# Reshaping a nanobody against a HEAT repeat protein

The starting design is a 113-residue nanobody modelled against a largely helical HEAT repeat protein from Catenibacillus scindens.

Target: MSKLDKVQKVVHKGKVHELVKLTQDKEEEIRMAAVSGLGEVGGDDGFNALIALLESEDEEIKIAAVKALAIVNNDHAETHLRYLMEHDSNPKIQEAIRKSLSILSKSSH

Starting nanobody: DVQLVESGGGLVQPGGSLRLSCAASESISRMSAMAWYRQGPGEQRELVAVIILEDYAIYADSVKGRFTISRDNAKNMVYLLMSNLRPEDTAVYYCNRLQSKPWGQGTQVTVSS

Co-folded model of the target and the binder:
Amino acid sequence: MSKLDKVQKVVHKGKVHELVKLTQDKEEEIRMAAVSGLGEVGGDDGFNALIALLESEDEEIKIAAVKALAIVNNDHAETHLRYLMEHDSNPKIQEAIRKSLSILSKSSH
Amino acid sequence: DVQLVESGGGLVQPGGSLRLSCAASESISRMSAMAWYRQGPGEQRELVAVIILEDYAIYADSVKGRFTISRDNAKNMVYLLMSNLRPEDTAVYYCNRLQSKPWGQGTQVTVSS
């Protein structure tokens, strides 16, 4: 529990490089919180970090990055998600992408 | 400064269920982590559950299998569904963004026969 507080402090300070390191933490809870934090921090650095995580060999990290792209405020998120949908046949990834695209289409348009 | 207002507490018998609600004053869609805490009499506030992103939930060991955290971003709501309640769950429950001040008033849950 105290490690989650640490991650949230890193998010509030906007330290993208620290969050990227935390995406490789030994504890799944910390990895998930770090990926989520990249989405909350956003900006070019947060967005680019999430795009890099779409190439992860770790299925759970990839799914988390797909979900975080739905909350990052970046106009290019949909384009990257559609590209991944066309090039990754994993059903779990496909379903996560569909959900994220649905969220993005509902954001105040 | 997001204001979070907790509700749904009450008096319940052991084994009963309650659903707590947390209403946010602003959109929570970009808030990556939302949490429930609780504080029993004379105790420190402790983390009960966290929801990360849309649906990744983390629970304290004492509530695993009995509590479910969820969020509805369209309604700006966070929920805690509590089942199989026990006297040790008696506390004031708070909704928060992981140790963000200020804390709300909380909602009292009392489990007593």

Numbering is sequential along each chain, not by an antibody scheme. All structures and effects on binding here come from computation, not experiment.

In CDR1, Arg30 hydrogen-bonds to the backbone of target Glu40 and Ile71, while Ser32 hydrogen-bonds to target Glu40. In CDR2, Ile52, Leu53, Tyr56 and Ile58 lie along the target helix spanning Glu28 to Ser36, and Asp55 forms a salt bridge with target Lys67. In CDR3, Arg97 pairs with target Glu40, while Leu98 and Gln99 rest on target Gln8 and Asp5.

Each design is compared with the parent sequence, the best one so far. Its changes are carried forward only if it improves on that parent.

## 1. I58L

Does I58L loosen the binder's hold on the target? Yes, the predicted hold is reduced. In the parent, CDR2's Ile58 rests against target Glu29. Leucine is the same size but branches farther from the backbone, so shape may matter here. The variant has no reliable pose to check this against.

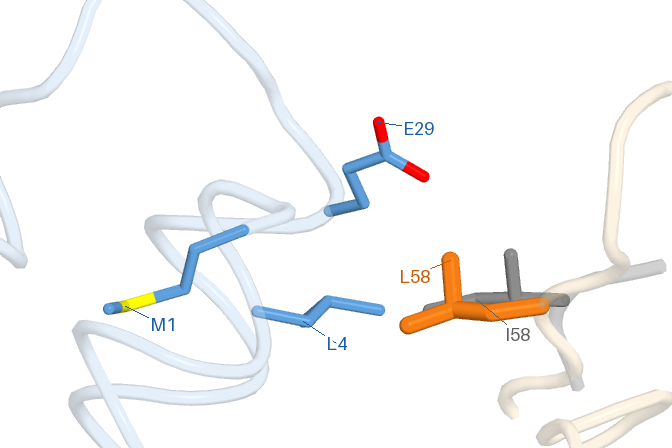
I58L near target Met1, Leu4 and Glu29, with the old side chain gray, the new one orange and target residues blue. These views use one predicted model apiece and draw its polar contacts as dashes; only those that persist from model to model count as bonds in the text.

## 2. Y56I

What would you expect Y56I to do to binding? It is predicted to weaken it greatly. Tyr56 in CDR2 lies against target Glu28 and Met32. The variant cannot be placed with confidence, but a short, branched isoleucine probably cannot cover the same surface as a flat ring.

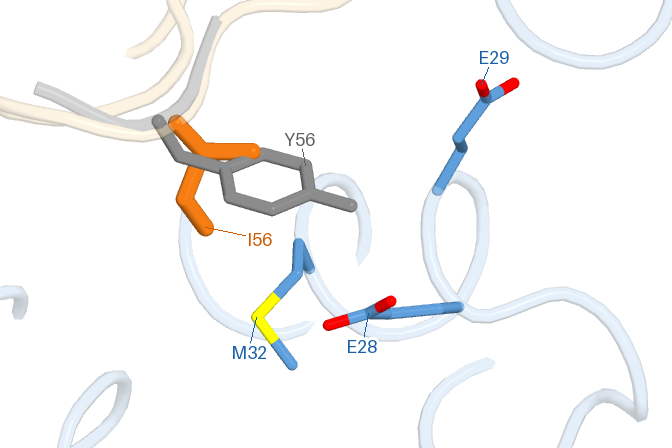
Y56I laid onto the parent's pose, beside target Glu28, Glu29 and Met32.

## 3. L98Y

Is the L98Y variant going to bind worse? Yes, according to the prediction. CDR3's Leu98 sits against Gln8 on the target's first helix. A larger, stiffer tyrosine may crowd that spot, though its position remains uncertain.

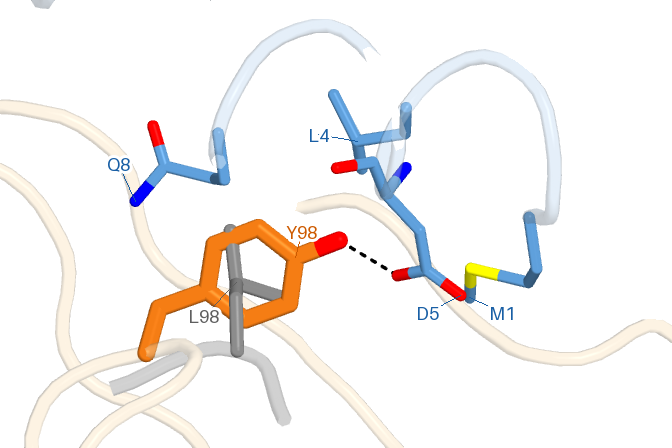
L98Y beside target Leu4, Asp5 and Gln8.

## 4. L53T

Is a colleague right to think that L53T binds more poorly than the parent sequence? Yes, its computed binding is far poorer. Leu53 in CDR2 leans on target Ser36. No dependable pose emerges, but the shorter, more polar threonine plausibly gives up nonpolar contact.

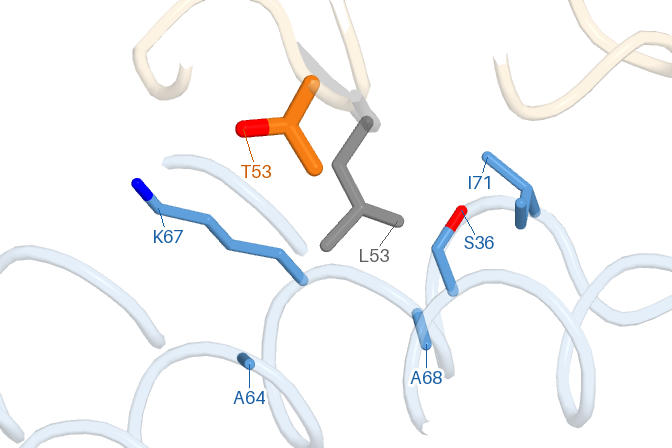
L53T laid onto the parent's pose, near target Ser36, Lys67 and Ile71.

## 5. Y56F

Should Y56F go into an affinity-maturation round? No, it is predicted to undermine binding. Phenylalanine keeps the ring that meets target Glu28 and Met32 and lacks only the hydroxyl. The parent shows no hydrogen bond from that group and the variant's pose is unsettled, so the contacts do not explain the loss.

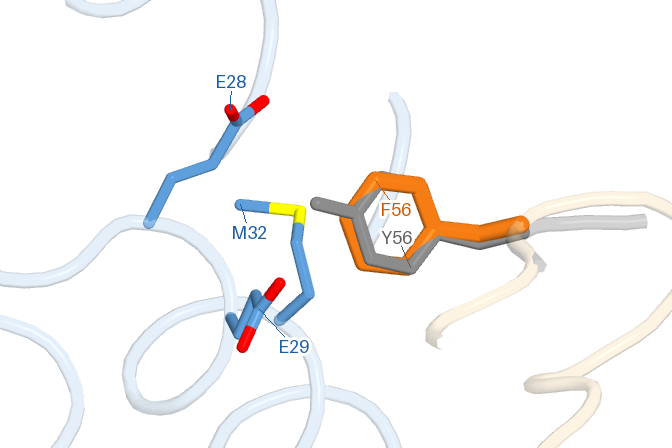
Y56F beside target Glu28, Glu29 and Met32.

## 6. M31R

Does M31R reduce the binder's grip? Yes, the modelled grip is weaker. Met31 in CDR1 only grazes target Glu40. Arginine might seem a natural partner for that acid, but no trustworthy pose supports a salt bridge, and the cause of the decline is unclear.

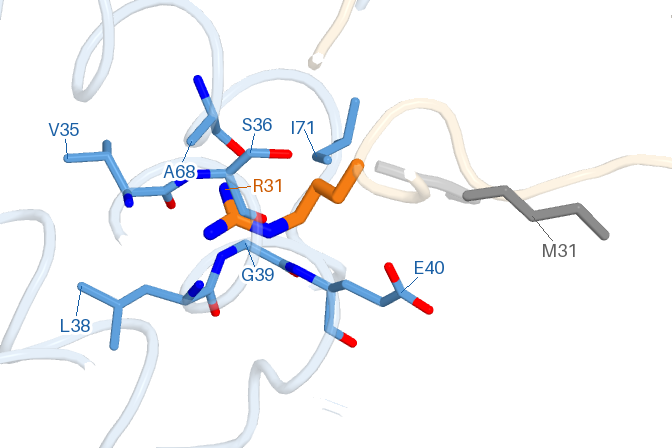
M31R laid onto the parent's pose, near target Ser36, Glu40 and Ile71.

## 7. V50F/L53I/S100G

What should V50F/L53I/S100G do to binding? The prediction is that it weakens it. In the parent, Val50 in CDR2 brushes target Leu4, Leu53 meets target Ser36, and Ser100 in CDR3 skims target His12. The changes add bulk, move a branch and loosen the backbone, respectively. They arrive together and give no clear pose, so none can be singled out.

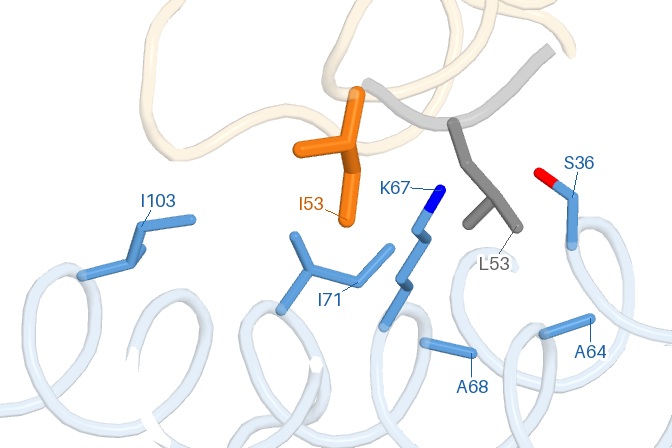
L53I near target Ser36, Ala64, Lys67 and Ala68.

## 8. R30E

Will the R30E variant bind worse? Yes, it is expected to. Arg30 donates hydrogen bonds to the backbone of target Glu40 and Ile71 and lies against target Asn73. Glutamate's side chain cannot donate those bonds and may be repelled by Glu40, although its placement is unresolved.

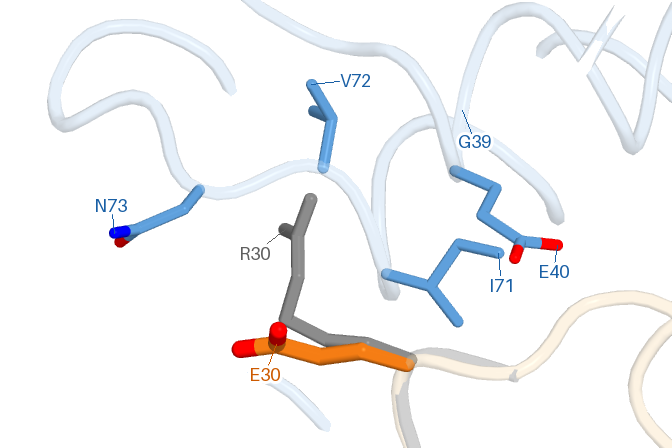
R30E laid onto the parent's pose, near target Glu40, Ile71 and Asn73.

## 9. R30K

Is it true that R30K binds more poorly than the parent sequence? Yes, in the model it does. Lysine keeps the positive charge, so charge alone seems insufficient. In this parent, arginine's forked tip may span the two target backbone sites better, but there is no firm lysine pose to compare.

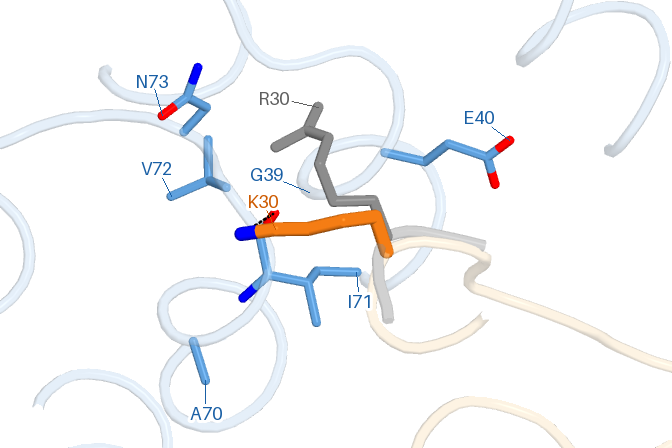
R30K beside target Glu40, Ile71 and Asn73.

## 10. I52V

Does I52V belong in an affinity-maturation round? Yes, it boosts predicted binding and enters the parent sequence. In CDR2, Ile52 lies on target Ala33, whereas the smaller Val52 meets target Ser36. Binder Ser32 gains contact with target Ile71, and framework Leu47 with target Leu4. Binder Arg30 trades its bonds to the target backbone for one to Ser107. Removing a carbon may let the surfaces settle together differently.

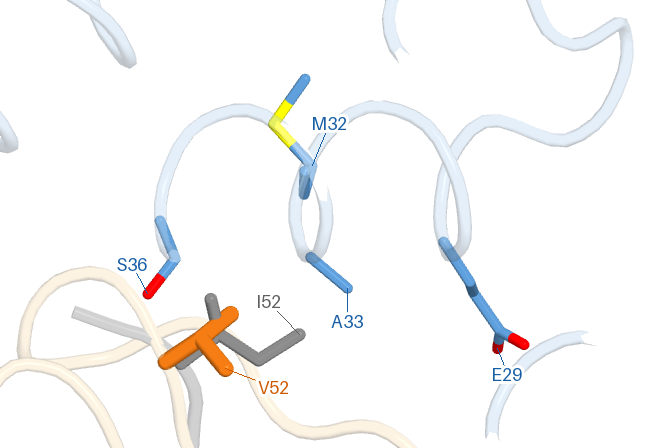
I52V beside target Met32, Ala33 and Ser36.

## 11. S32L

Does S32L weaken the binder's hold? No, the predicted hold becomes much firmer, and the change is kept. CDR1's Ser32 hydrogen-bonds to target Ser36 and touches Glu40 and Ile71. Leucine gives up that bond, keeps the other two contacts and adds target Gly39. Glycine leaves room on a helix surface, and filling it beside nonpolar Ile71 probably outweighs the lost bond. Binder Leu98 also gains a backbone hydrogen bond to target His12.

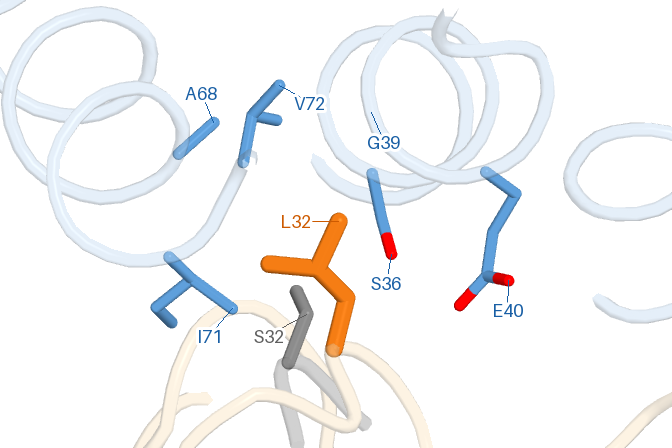
S32L among target Ser36, Gly39, Glu40 and Ile71.

## 12. R30S/I58L/Q99S

How would you expect R30S/I58L/Q99S to affect binding? The computation has it weakening sharply. In this parent, Arg30 bonds to target Ser107 and, once again, the Ile71 backbone. Ile58 touches target Leu4, Val7 and Glu29, while Gln99 has no lasting partner. The variant lacks a credible pose. I58L was unfavorable alone earlier, but its share here is unknown.

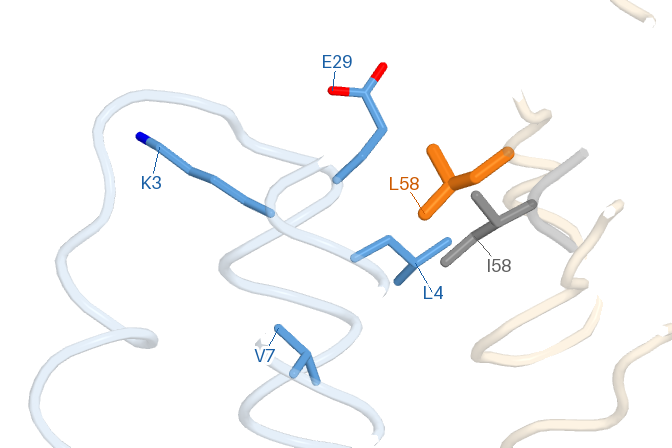
I58L near target Leu4, Val7 and Glu29.

## 13. A33P/Y56N/L98Y

Is A33P/Y56N/L98Y going to bind worse? Yes, far worse by prediction. The parent's Ala33 in CDR1 just reaches target Ser36 and Glu40, Tyr56 covers target Glu28, Glu29 and Met32, and Leu98 meets target Gln8, Val11 and His12. Proline restricts the backbone, asparagine removes a ring and tyrosine adds bulk. Any could contribute, and no convincing pose distinguishes them.

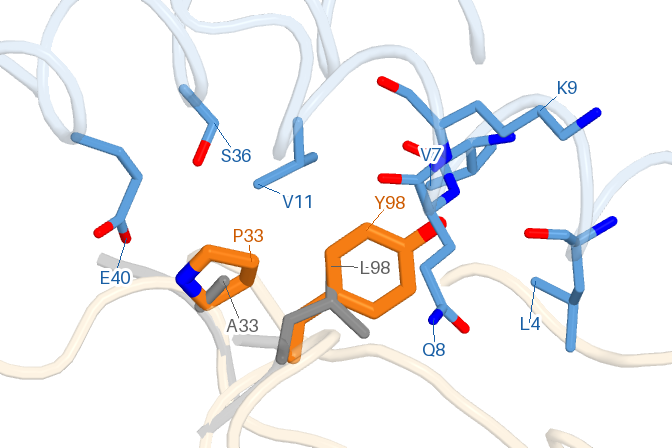
L98Y and A33P laid onto the parent's pose, near target Gln8, Val11, Ser36 and Glu40.

## 14. Y56D/L98S

Would you agree that Y56D/L98S binds more poorly than the parent sequence? Yes, modelled binding is much poorer. Two substantial contact residues become small and polar, and binder Asp56 would bring negative charge toward target Glu28 and Glu29. Lost packing and repulsion are both plausible, but the pose is uncertain and neither change is isolated.

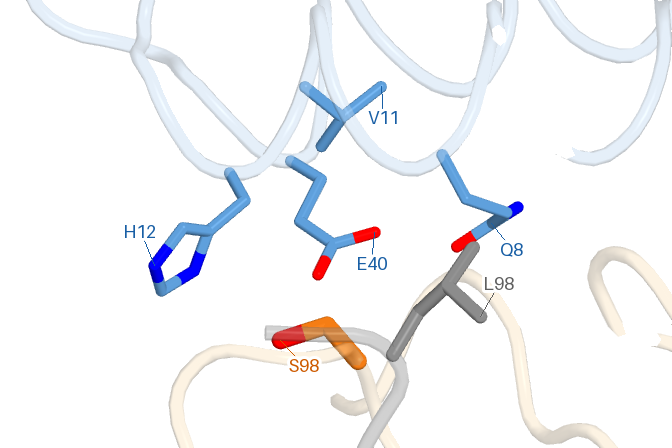
L98S near target Gln8, Val11 and His12.

## 15. R30N/Q99S/S100G

Should R30N/Q99S/S100G go forward for maturation? Yes, it is predicted to improve binding, and all three changes join the parent sequence. Asn30 loses arginine's hydrogen bonds and only skirts target Ile71, Val72 and Asn73. Positions 99 and 100 had no stable partners, but Ser99 now bonds through its backbone to target His12, which Gly100 brushes.

Binder Leu32 extends to target Ala68 and Val72, and binder Ala33 gains a backbone bond to target Glu40, while Leu53 loses target Met32 and Ser36. Smaller side chains may let the loops reseat, but the credit belongs to the set.

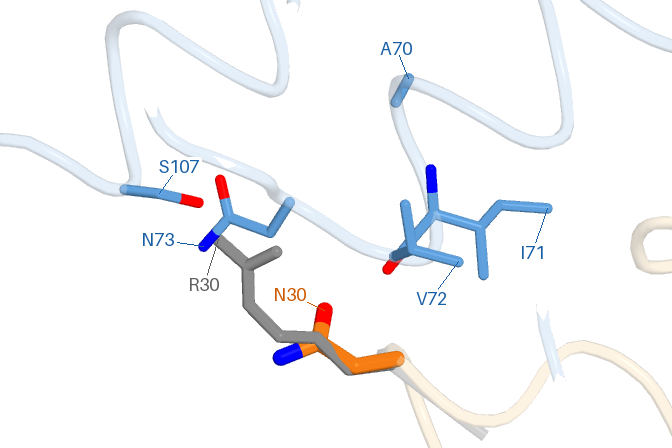
R30N near target Ile71, Val72, Asn73 and Ser107.

## 16. L32S/Y56N/G100N

Does L32S/Y56N/G100N loosen the hold on the target? Yes, the computed hold is greatly reduced. The binder shifts position. Ser32 leaves leucine's site and hydrogen-bonds to target Glu55. Asn56 meets target Asn48, giving up tyrosine's packing and its hydrogen bond to target Glu28, and Asn100 finds no consistent partner. Losing two large contact residues together may be what dislodges the binder.

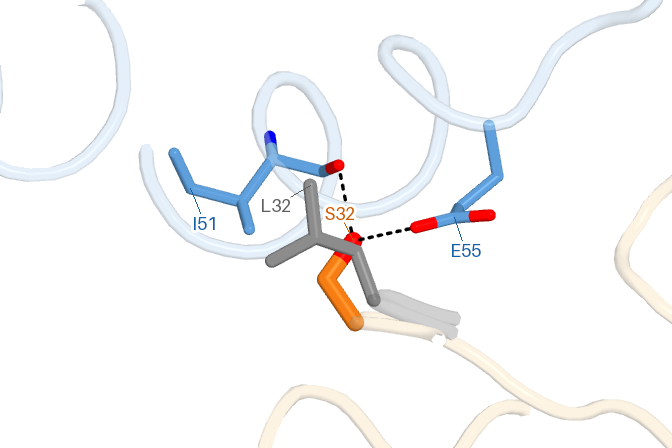
L32S near target Ile51 and Glu55, with the old binder laid onto the new pose.

## 17. L32S

What would L32S alone do to binding? It is expected to weaken it. Leu32 touches target Ser36, Gly39, Glu40, Ala68, Ile71 and Val72. Serine hydrogen-bonds to target Ser36 and the Glu40 backbone, but retains only the packing against Ile71. Binder Ala33 also loses target Glu40, although Leu53 regains contacts. The reversal supports the inference that filling this site matters more than adding polar bonds.

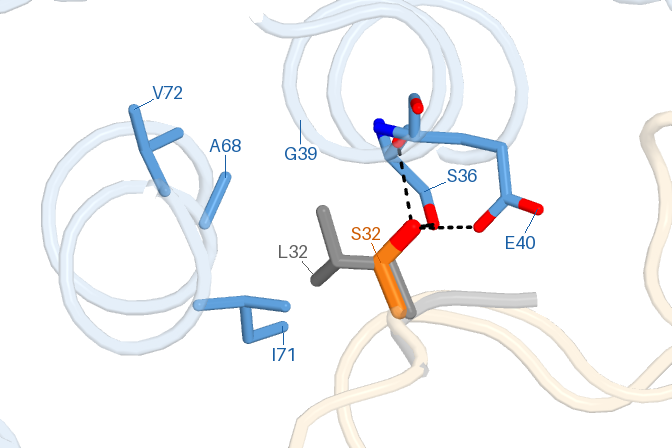
L32S among target Ser36, Gly39, Glu40, Ala68, Ile71 and Val72.

## 18. S29D/A33S

Will S29D/A33S bind worse? No, it is predicted to bind better, and both changes are adopted. CDR1 position 29 makes only glancing contact with target Ile71 before and after. Ser33 hydrogen-bonds to target Glu40 through its side chain, replacing alanine's backbone bond and packing. Binder Leu32's backbone bond moves from target Glu40 to Ser36. A hydroxyl suits a carboxylate partner, but an effect of Asp29 cannot be excluded.

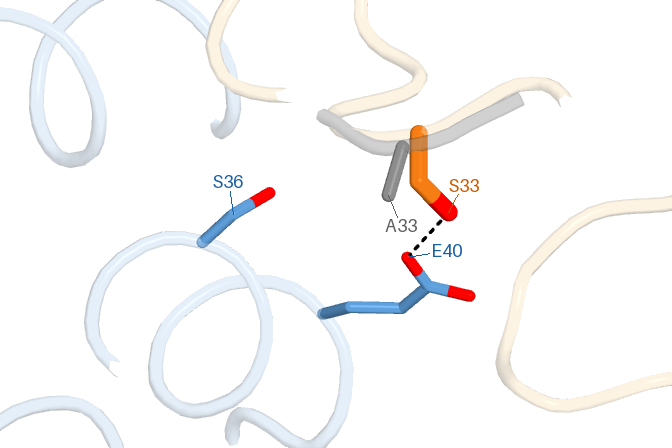
A33S beside target Ser36 and Glu40.

## 19. Y56F

Is it true that Y56F binds more poorly than the present parent sequence? No, predicted binding is comparable, and the parent stands. Phenylalanine loses the hydrogen bond to target Glu28 but still lies on Glu28, Glu29 and Met32. The ring appears to do most of the work here. Since the same change fared worse in the starting design, its cost seems to depend on the rest of the interface.

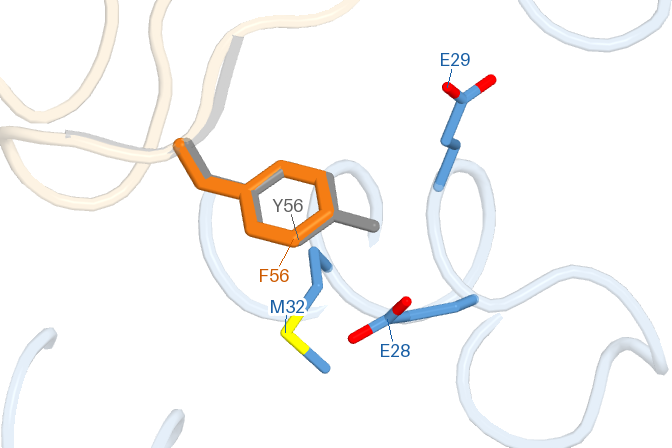
Y56F against target Glu28, Glu29 and Met32.

## What the predictions favor

Design 18 is the best overall. It carries S29D/R30N/S32L/A33S/I52V/Q99S/S100G and has a confidently modelled interface, with far better predicted binding than the start.

Final nanobody: DVQLVESGGGLVQPGGSLRLSCAASESIDNMLSMAWYRQGPGEQRELVAVIVLEDYAIYADSVKGRFTISRDNAKNMVYLLMSNLRPEDTAVYYCNRLSGKPWGQGTQVTVSS

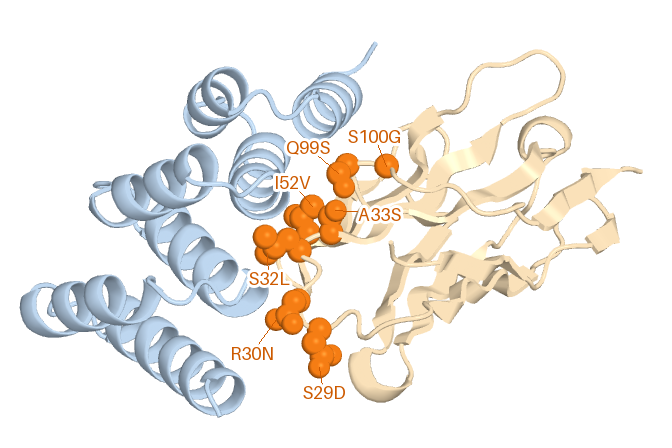
The final complex, with the target pale blue, the binder pale orange and side chains that differ from the start as orange spheres.

The clearest preference is for leucine at binder position 32, filling the site formed by target Gly39, Ala68, Ile71 and Val72. Along the target's Glu28 to Ser36 helix, the predictions favor a compact valine at 52, leucine at 53, an aromatic ring at 56 and isoleucine at 58. Leu98 covers target Gln8 and Val11, and binder Tyr37, Leu47 and Val50 add contacts with that same helix.

Polar partners complete the modelled interface. Binder Ser33 and Ser99 hydrogen-bond to target Glu40, and Asn30 to the backbone of target Ile71, though these three were only tried alongside other changes. Binder Asp55, never varied, pairs with target Lys67.

The predictions argue against serine at 32, threonine at 53, leucine at 58, tyrosine at 98 and loss of the ring at 56. Arginine at 31 and glutamate or lysine at 30 also fare poorly in the starting design. Above all, they favor nonpolar side chains that fit the helices closely, with hydrogen bonds added where they do not cost that fit.